# Mutational analysis of a nanobody designed against an archaeal adenosyltransferase

The target was an archaeal cob(I)yrinic acid a,c-diamide adenosyltransferase. Its site comprised a largely nonpolar helical surface, adjoining strands and a loop rich in charged residues.

Target sequence: MTTVHVYTGNGGGKTTAALGVALRSAGWKRKTVFIQFMKGRPTGELKAAKQLAPFLEIKQFGGREFVNLRKPSSADKKRAGKALDYARKALAQKPDLLVLDEANLAAAIGLVGPAEVLALARAAPKKTRIILTGRNAPKEFVAAADFVSEIRDVKRPRAGTKPVKGIEY

Starting nanobody (VHH) sequence: QVQLQESGGGLVQAGGSLRLSCVASGRTISDHLMVWFRQAPGKERKFVAAILLDVTLYAESVKGRFTISRDNAKNTVHLQMNSLKPEDTAVYYCHSLDLDAMRSYWGKGTQVTVSS

Backbone model:
């Protein structure tokens, strides 16, 4: 059975964490397919990571506009379905790492079925590690995952602020 | 438990150079994903450069002008900034991500101001 990681938590650290693992894998000349759900505009780090081809392949399957989380469109569902289809085809090439970025939220709001994503994971080659990222990970993903990680930012106090024992530390 | 301290910011004329340093204490950062971000007033924080082991990445706007590097003996990451332009003016933040613990840390930032 392939290893499944779920990266969840608040803020923007989840995609950065998955990209960090992909960068580490590329440093060992391992192959990663990085598929982004829901977003069609690259972030600076994702755009920069394209320079690591052919070890890192990045595909985005979002539209120009942000997805309306309360009323996702049929076009949003179609793009998410295409992302999952691309992931299935990518597994035939037996990558070392498959990242499904924002797949947690996509499943949580009904753009893809949680069972479909887990069926893809069960069909994956044993060598292929899978990372599912995003907030609101479905309970089915958490239950099926070998590792669940919550990425949190640790902030320093402003200069002159004294932390209170038992509250800030 | 990692504390990050940036230094090396300041005021510089366009075309000039600055070298930023980010010194970590608490734990070694030799295997962390180290990232420089910058934030201009009123704008969102933007990626500048990253280093993990031997792999480096750069935003297109700084590629060829900026160099990220790591000194593991001093637990420090540097950003060498050459051919500076006024649009490089921002607060620069050092960010450390421990991929094994899934914890991230931020420095306070250092101001870089490039005058024309």
């Amino acid at each position: 059975m392939t290893t499944v990681h779920v990266y969840t938590g608040n803020g923007g650290g989840k995609t950065t964490a998955a990209l960090g693992v992909a960068l580490r894998s590329a440093g060992w000349k391992r192959k990663t397919v990085f598929i982004q759900f829901m977003k069609g505009r690259p972030t600076g780090e994702l755009k920069a990571a394209k320079q690591l081809a052919p070890f890192l392949e990045i595909k985005q399957f979002g539209g120009r506009e942000f997805v309306n989380l309360r009323k996702p469109s049929s076009a949003d569902k179609k793009r998410a379905g295409k992302a999952l289809d691309y992931a299935r085809k990518a597994l035939a090439q037996k990558p070392d790492l498959l990242v499904l970025d924002e797949a947690n939220l996509a499943a949580a709001i009904g753009l893809v079925g949680p069972a479909e994503v887990l069926a893809l994971a069960r069909a994956a080659p044993k060598k292929t590690r899978i990372i599912l990222t995003g907030r609101n990970a479905p309970k089915e993903f958490v239950a099926a995952a070998d590792f669940v990680s919550e990425i949190r930012d640790v902030k320093r106090p402003r200069a002159g602020t004294k932390p209170v024992k038992g509250i800030e530390y | 438990q990692v504390q990050l301290q940036e230094s090396g910011g300041g005021l510089v004329q366009a075309g000039g150079s600055l070298r930023l340093s980010c010194v970590a204490s608490g734990r070694t950062i030799s295997d962390h994903l180290m990232v420089w971000f910058r934030q201009a007033p009123g704008k969102e924080r933007k990626f500048v450069a990253a280093i993990l082991l031997d792999v480096t990445l750069y935003a297109e706007s700084v590629k060829g002008r900026f160099t990220i590097s790591r000194d593991n003996a001093k637990n420090t990451v540097h950003l060498q900034m050459n051919s500076l332009k006024p649009e490089d003016t921002a607060v620069y933040y050092c960010h450390s991500l421990d991929l094994d613990a899934m914890r991230s840390y931020w420095g306070k930032g250092t101001q870089v101001t490039v005058s024309s």

Numbering is sequential along each chain and follows no antibody scheme. Initially, the binder's CDR2 lay against the target's helices around L23, R24 and A48, while CDR3 reached from target T16 and A17 to the loop around R152 and D153. All structures and outcomes described here were computed, not measured.

## Mutant 1

CDR3 was changed from S to V at position 104, where serine hydrogen-bonded to target R152, D153 and V154. The predicted outcome for binding was little change, and the starting sequence remained the working design. Valine kept only the backbone bond to V154, suggesting that the other bonds contributed little.

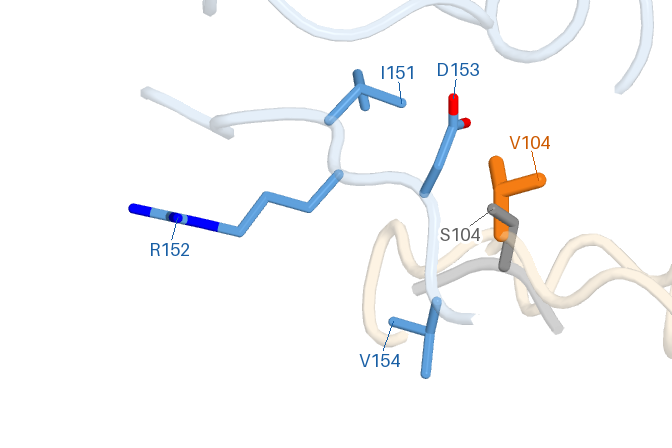
S to V at position 104 beside target R152, D153 and V154, with the old side chain gray, the new one orange and target residues blue. Only one of the repeated predictions is pictured each time, with dashes for its possible hydrogen bonds; the text goes by what most predictions agree on, which may be fewer bonds.

## Mutant 2

This mutant carried L to I at position 57 in CDR2, where leucine rested against target L23, A48, A49, Q51 and L52. It was predicted to be the stronger binder and became the working design. Isoleucine touched the same residues except Q51. Its branching near the backbone may have suited the patch, although the contacts alone did not explain the gain.

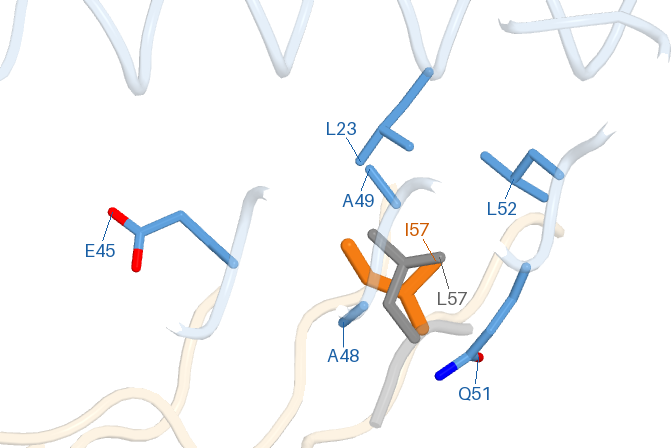
L to I at position 57 among target L23, A48, A49, Q51 and L52.

## Mutant 3

L to E at position 53 in CDR2 was combined with D to E at position 100 in CDR3. L53 had no lasting target contact, and D100 by now only grazed target R24. Predicted affinity improved, and both mutations were carried forward.

E100 formed a salt bridge with R24, while E53 lightly touched target R24 and W28. Glutamate's extra methylene may have helped position 100 reach the arginine, but neither mutation was tested alone.

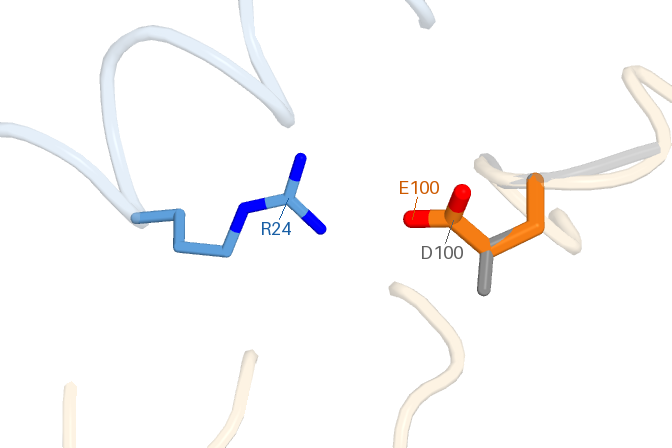
D to E at position 100 beside target R24.

## Mutant 4

M to Q at position 102 replaced a CDR3 residue that lay against target Y7, A17 and I151 and shared a backbone hydrogen bond with R152. The mutation disfavored binding in the model and was dropped. Glutamine contacted target S149 and I151 but lost the other interactions. Its polar amide probably suited this nonpolar patch less well than methionine did.

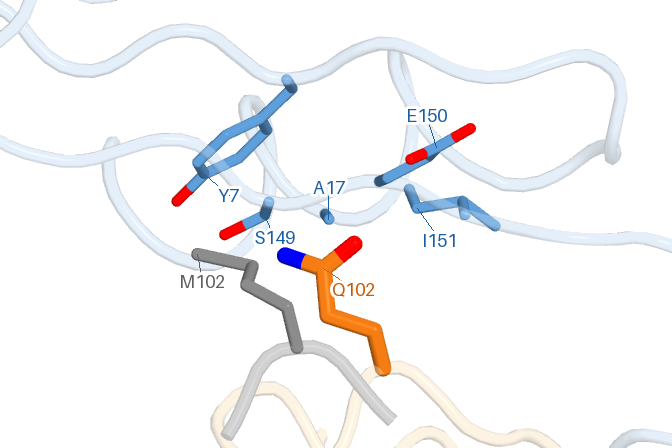
M to Q at position 102 near target Y7, A17, S149 and I151.

## Mutant 5

The binder received L to G at position 33 in CDR1 and S to D at position 104. L33 brushed target T16, G20 and L23, and S104 hydrogen-bonded to target R152, D153 and V154. So altered, it was expected to bind far worse and was discarded. It could not be placed reliably on the target. Lost nonpolar bulk, a new negative charge near D153, or both could have been responsible.

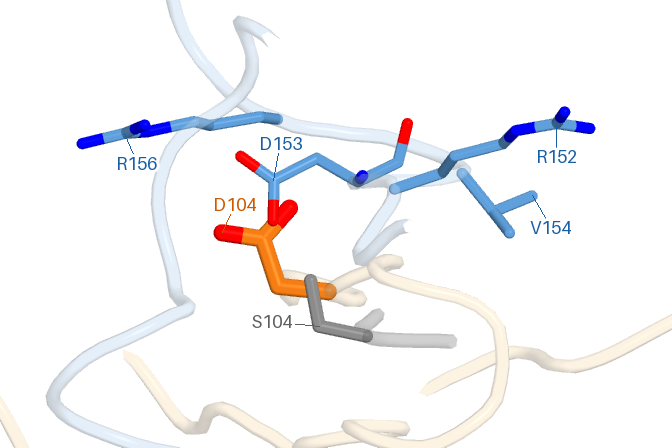
S to D at position 104, overlaid on the earlier pose, near target R152, D153 and V154.

## Mutant 6

L to I at position 52 altered a CDR2 residue lying against target G20, L23 and R24. Computed affinity went up, and this mutant became the working design.

Isoleucine retained L23 and R24 but left G20. Elsewhere, binder E53 settled against R24 and gained a hydrogen bond to target W28, and binder L99 reached target V21. The benefit may therefore have come from better seating of the surrounding residues.

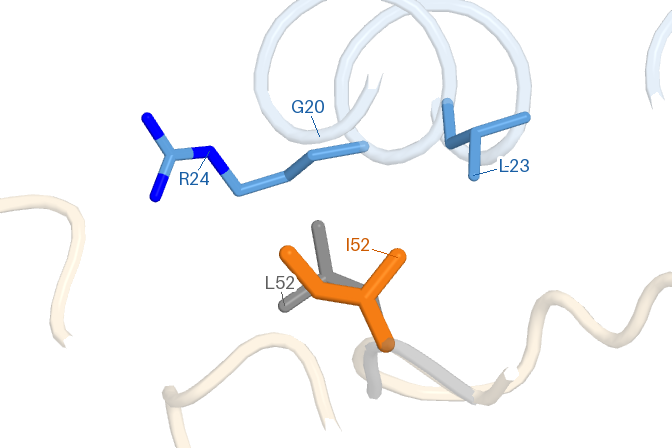
L to I at position 52 beside target G20, L23 and R24.

## Mutant 7

CDR3 was changed from R to Y at position 103, where arginine contacted target R152 and V154, close to the positive charge of R152. The predicted outcome was essentially no change, and arginine stayed. Tyrosine kept both contacts without the charge, suggesting that the repulsion had cost little.

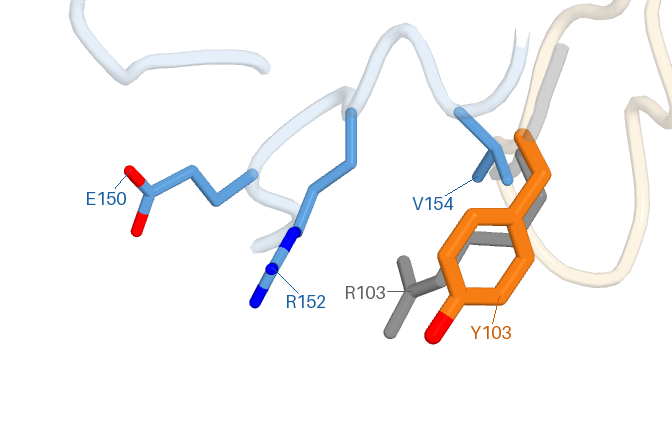
R to Y at position 103 near target E150, R152 and V154.

## Mutant 8

The mutant with I to M at position 52 replaced the isoleucine resting on target L23 and R24. It was modelled as neither clearly stronger nor weaker and was not adopted. Methionine touched the same pair, presumably because its flexible nonpolar chain could adapt to the space.

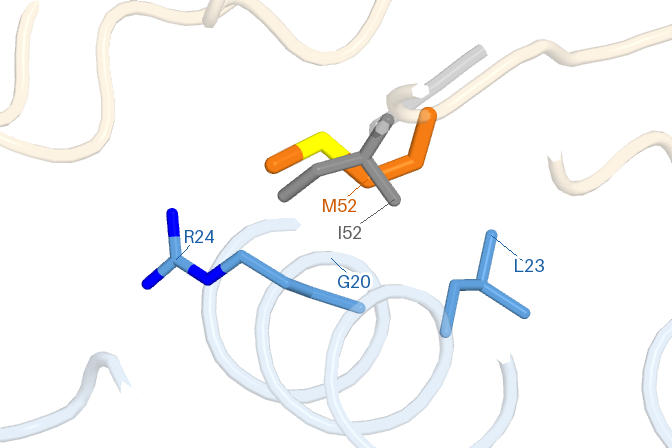
I to M at position 52 beside target G20, L23 and R24.

## Mutant 9

I to Y at position 52 altered the same contact with target L23 and R24. Predicted affinity was greatly reduced, so isoleucine stayed. Tyrosine kept only R24, and binder E53 lost both its contact with R24 and its hydrogen bond to target W28. The rigid ring was probably too bulky for a space that accepted leucine, isoleucine and methionine.

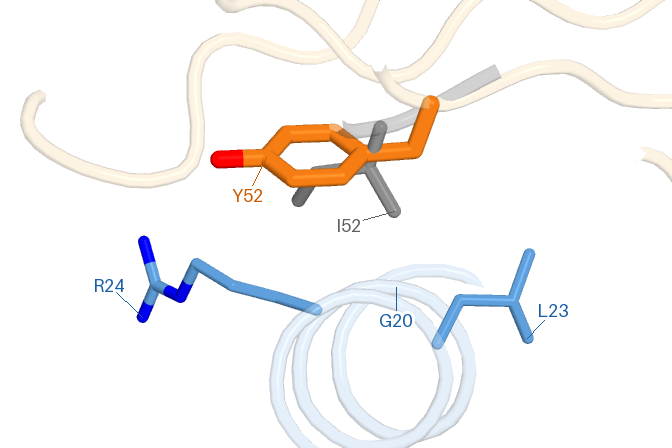
I to Y at position 52 beside target G20, L23 and R24.

## Mutant 10

I to T at position 57 changed the residue then nestled among target L23, A48, A49, Q51 and L52. It strongly disfavored predicted binding and was rejected. No dependable binding arrangement emerged. Threonine shares isoleucine's branching but is smaller and polar, so the patch probably needed nonpolar bulk.

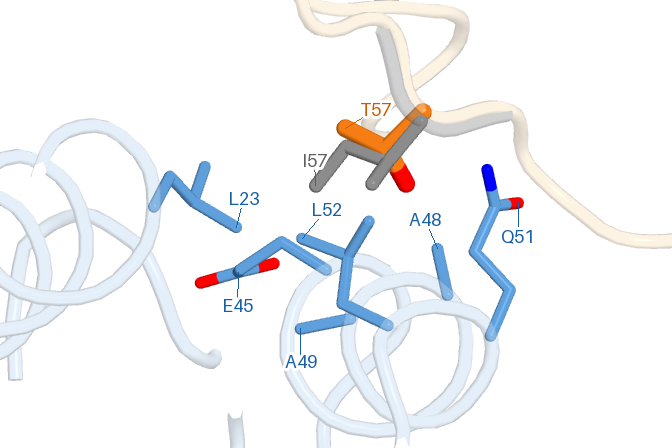
I to T at position 57, overlaid on the earlier pose, among target L23, A48, A49 and L52.

## Mutant 11

The binder was given Y to Q at position 58 in CDR2 and S to D at position 104. Y58 skimmed target A48 and Q51, while S104 made backbone hydrogen bonds with target R152 and V154. The mutant was expected to bind much worse, and neither mutation was kept. Its placement was uncertain, and the pairing left each mutation's share unresolved.

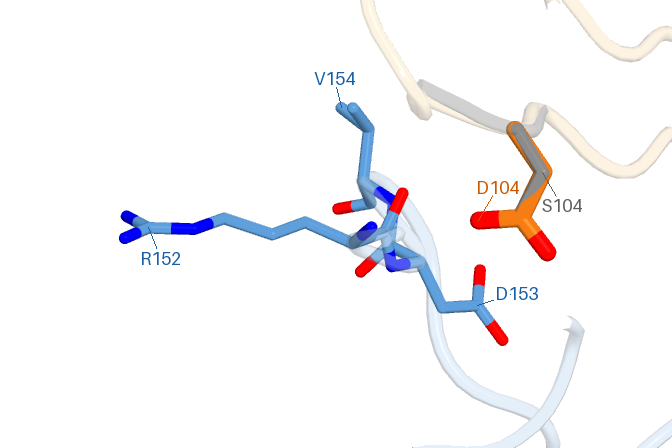
S to D at position 104, overlaid on the earlier pose, near target R152, D153 and V154.

## Mutant 12

I to F at position 57 replaced the isoleucine covering target L23, A48, A49, Q51 and L52. Computed affinity fell sharply, and the working design stood. The complex could not be modelled with confidence. Nonpolar character alone appeared insufficient, since a broad aromatic ring may have overfilled the space.

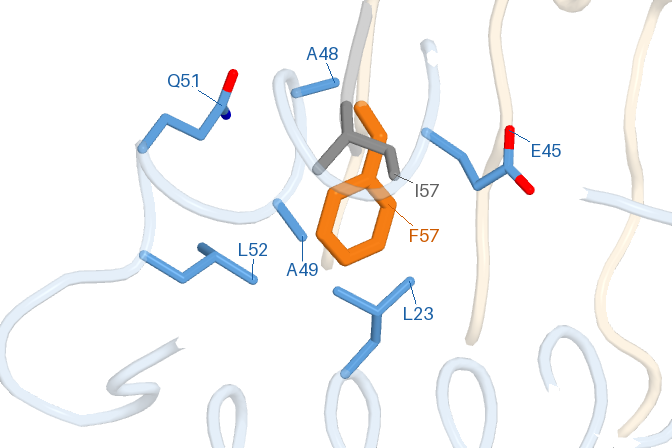
I to F at position 57, overlaid on the earlier pose, among target L23, A48, A49 and L52.

## Mutant 13

A single change was made, S to D at position 104, where the backbone paired with target R152 and V154. The predicted outcome was a large decline, and serine was retained. No reliable complex was obtained, but repulsion from target D153 was a plausible cause. This mutation alone could have accounted for mutants 5 and 11, leaving the effects of their other mutations unknown.

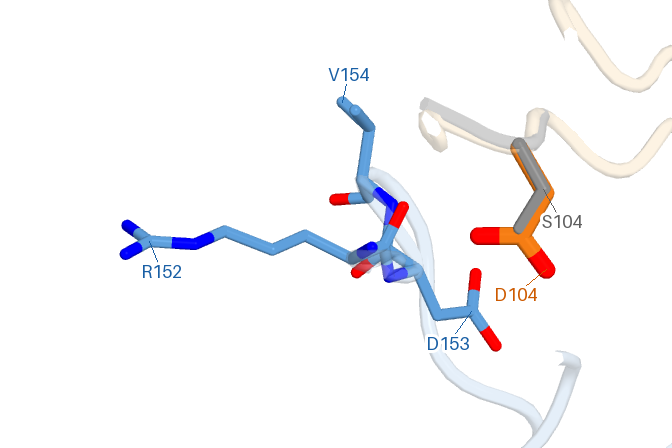
S to D at position 104, overlaid on the earlier pose, near target R152, D153 and V154.

## Mutant 14

This mutant carried L to Y at position 33, where leucine made only glancing contact with target T16, G20 and L23. It was predicted to be a far weaker binder and was set aside. Its position on the target was unresolved. Leucine's faint contacts did not explain so large a loss, though tyrosine may have lacked room against the helix.

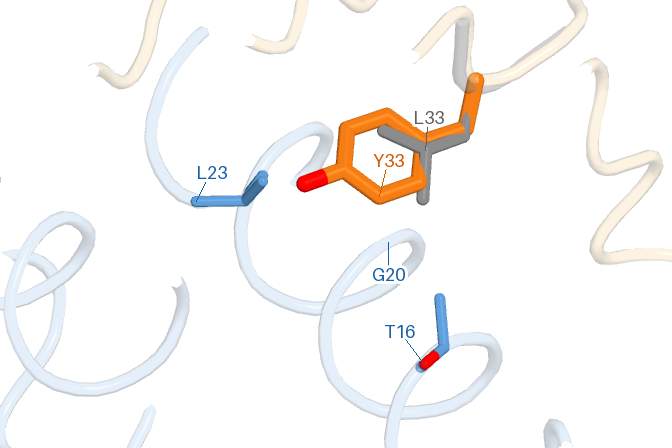
L to Y at position 33, overlaid on the earlier pose, near target T16, G20 and L23.

## Mutant 15

E to S at position 53 accompanied L to Y at position 99 in CDR3. E53 contacted target R24 and hydrogen-bonded to W28, while L99 covered target A17, G20 and V21. Predicted affinity was much reduced, and both mutations were dropped. The model gave no trustworthy contacts. Serine may have been too short to reach W28, or tyrosine too large for the helix face.

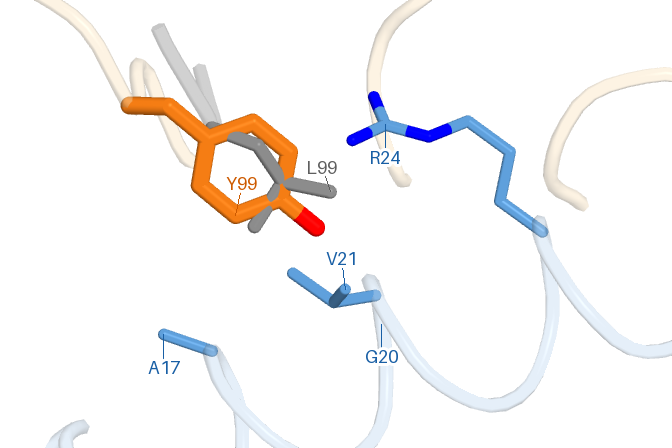
L to Y at position 99, overlaid on the earlier pose, near target A17, G20 and V21.

## Mutant 16

L to S at position 99 replaced the leucine lying across target A17, G20 and V21. It heavily disfavored binding in the model and was not kept. The binder's placement became unreliable. Those small target residues offered a shallow nonpolar surface, which a short polar serine probably could not cover.

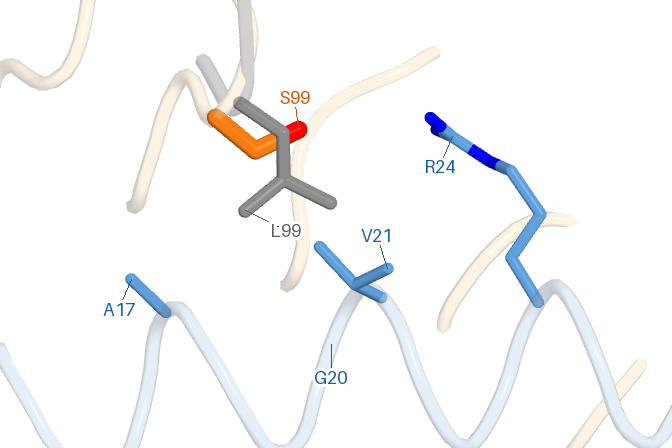
L to S at position 99 near target A17, G20 and V21.

## Mutant 17

The binder received T to P at position 56 in CDR2 and S to E at position 104. T56 grazed target Q51, and S104 paired through its backbone with target R152 and V154. The mutant was expected to bind far worse and was discarded. No convincing complex emerged. Glutamate may have been repelled by target D153, as proposed for aspartate, but proline could also have distorted CDR2.

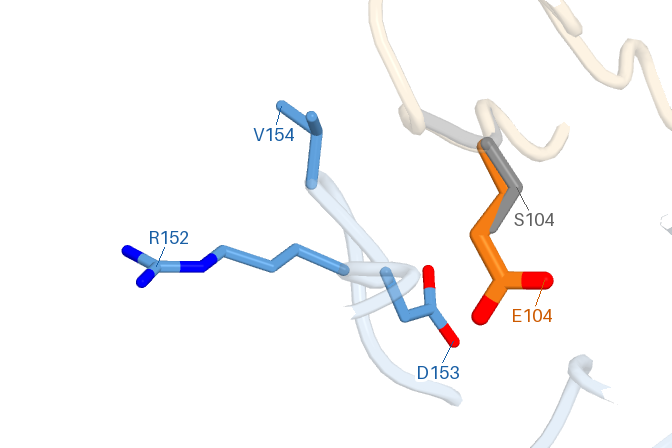
S to E at position 104, overlaid on the earlier pose, near target R152, D153 and V154.

## Mutant 18

S to P at position 104 again altered the residue whose backbone bonded to target R152 and V154. Computed affinity stayed about level, and serine was kept.

The binder shifted, and proline, which lacks a backbone amide hydrogen, made no persistent target contact. Binder M102 lost its backbone bond to R152, while binder R103 no longer held its charge near that residue. These hydrogen bonds were apparently dispensable, or their loss was offset in the new arrangement.

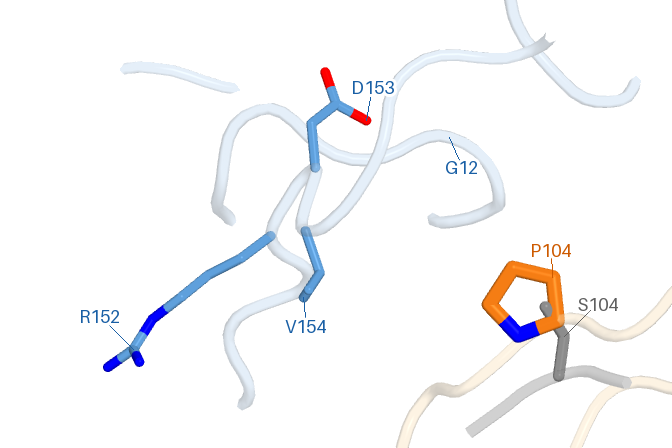
S to P at position 104 near target G12, R152, D153 and V154.

## The final design and the target's preferences

The best design was mutant 6, which carried L to I at positions 52 and 57, L to E at position 53 and D to E at position 100. Its interface was modelled with confidence, and it was predicted to bind far better than the starting nanobody.

Final sequence: QVQLQESGGGLVQAGGSLRLSCVASGRTISDHLMVWFRQAPGKERKFVAAIIEDVTIYAESVKGRFTISRDNAKNTVHLQMNSLKPEDTAVYYCHSLDLEAMRSYWGKGTQVTVSS

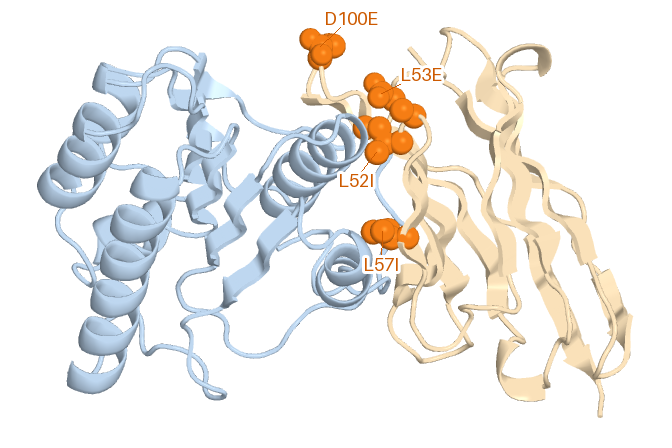
The final complex, with the target pale blue, the binder pale orange and side chains that differ from the start as orange spheres.

The predictions favored medium-sized nonpolar side chains against the target's helices: isoleucine at binder position 57, isoleucine or methionine at 52, and leucine at 33 and 99. Methionine was preferred to glutamine at 102, beside target Y7 and I151. Binder F47, V55, L97, Y105 and W106 also made contacts but were never varied.

Glutamates at 53 and 100 were favored as a pair, although only E53 kept steady contacts in the final model, with target R24 and W28. Facing the charged loop, binder position 103 accepted arginine or tyrosine, and 104 accepted uncharged serine, valine or proline.

The predictions argued against aromatic rings at 33, 52 and 57, polar replacements at 57, 99 and 102, and aspartate at 104, with glutamate there suspect but not tested alone.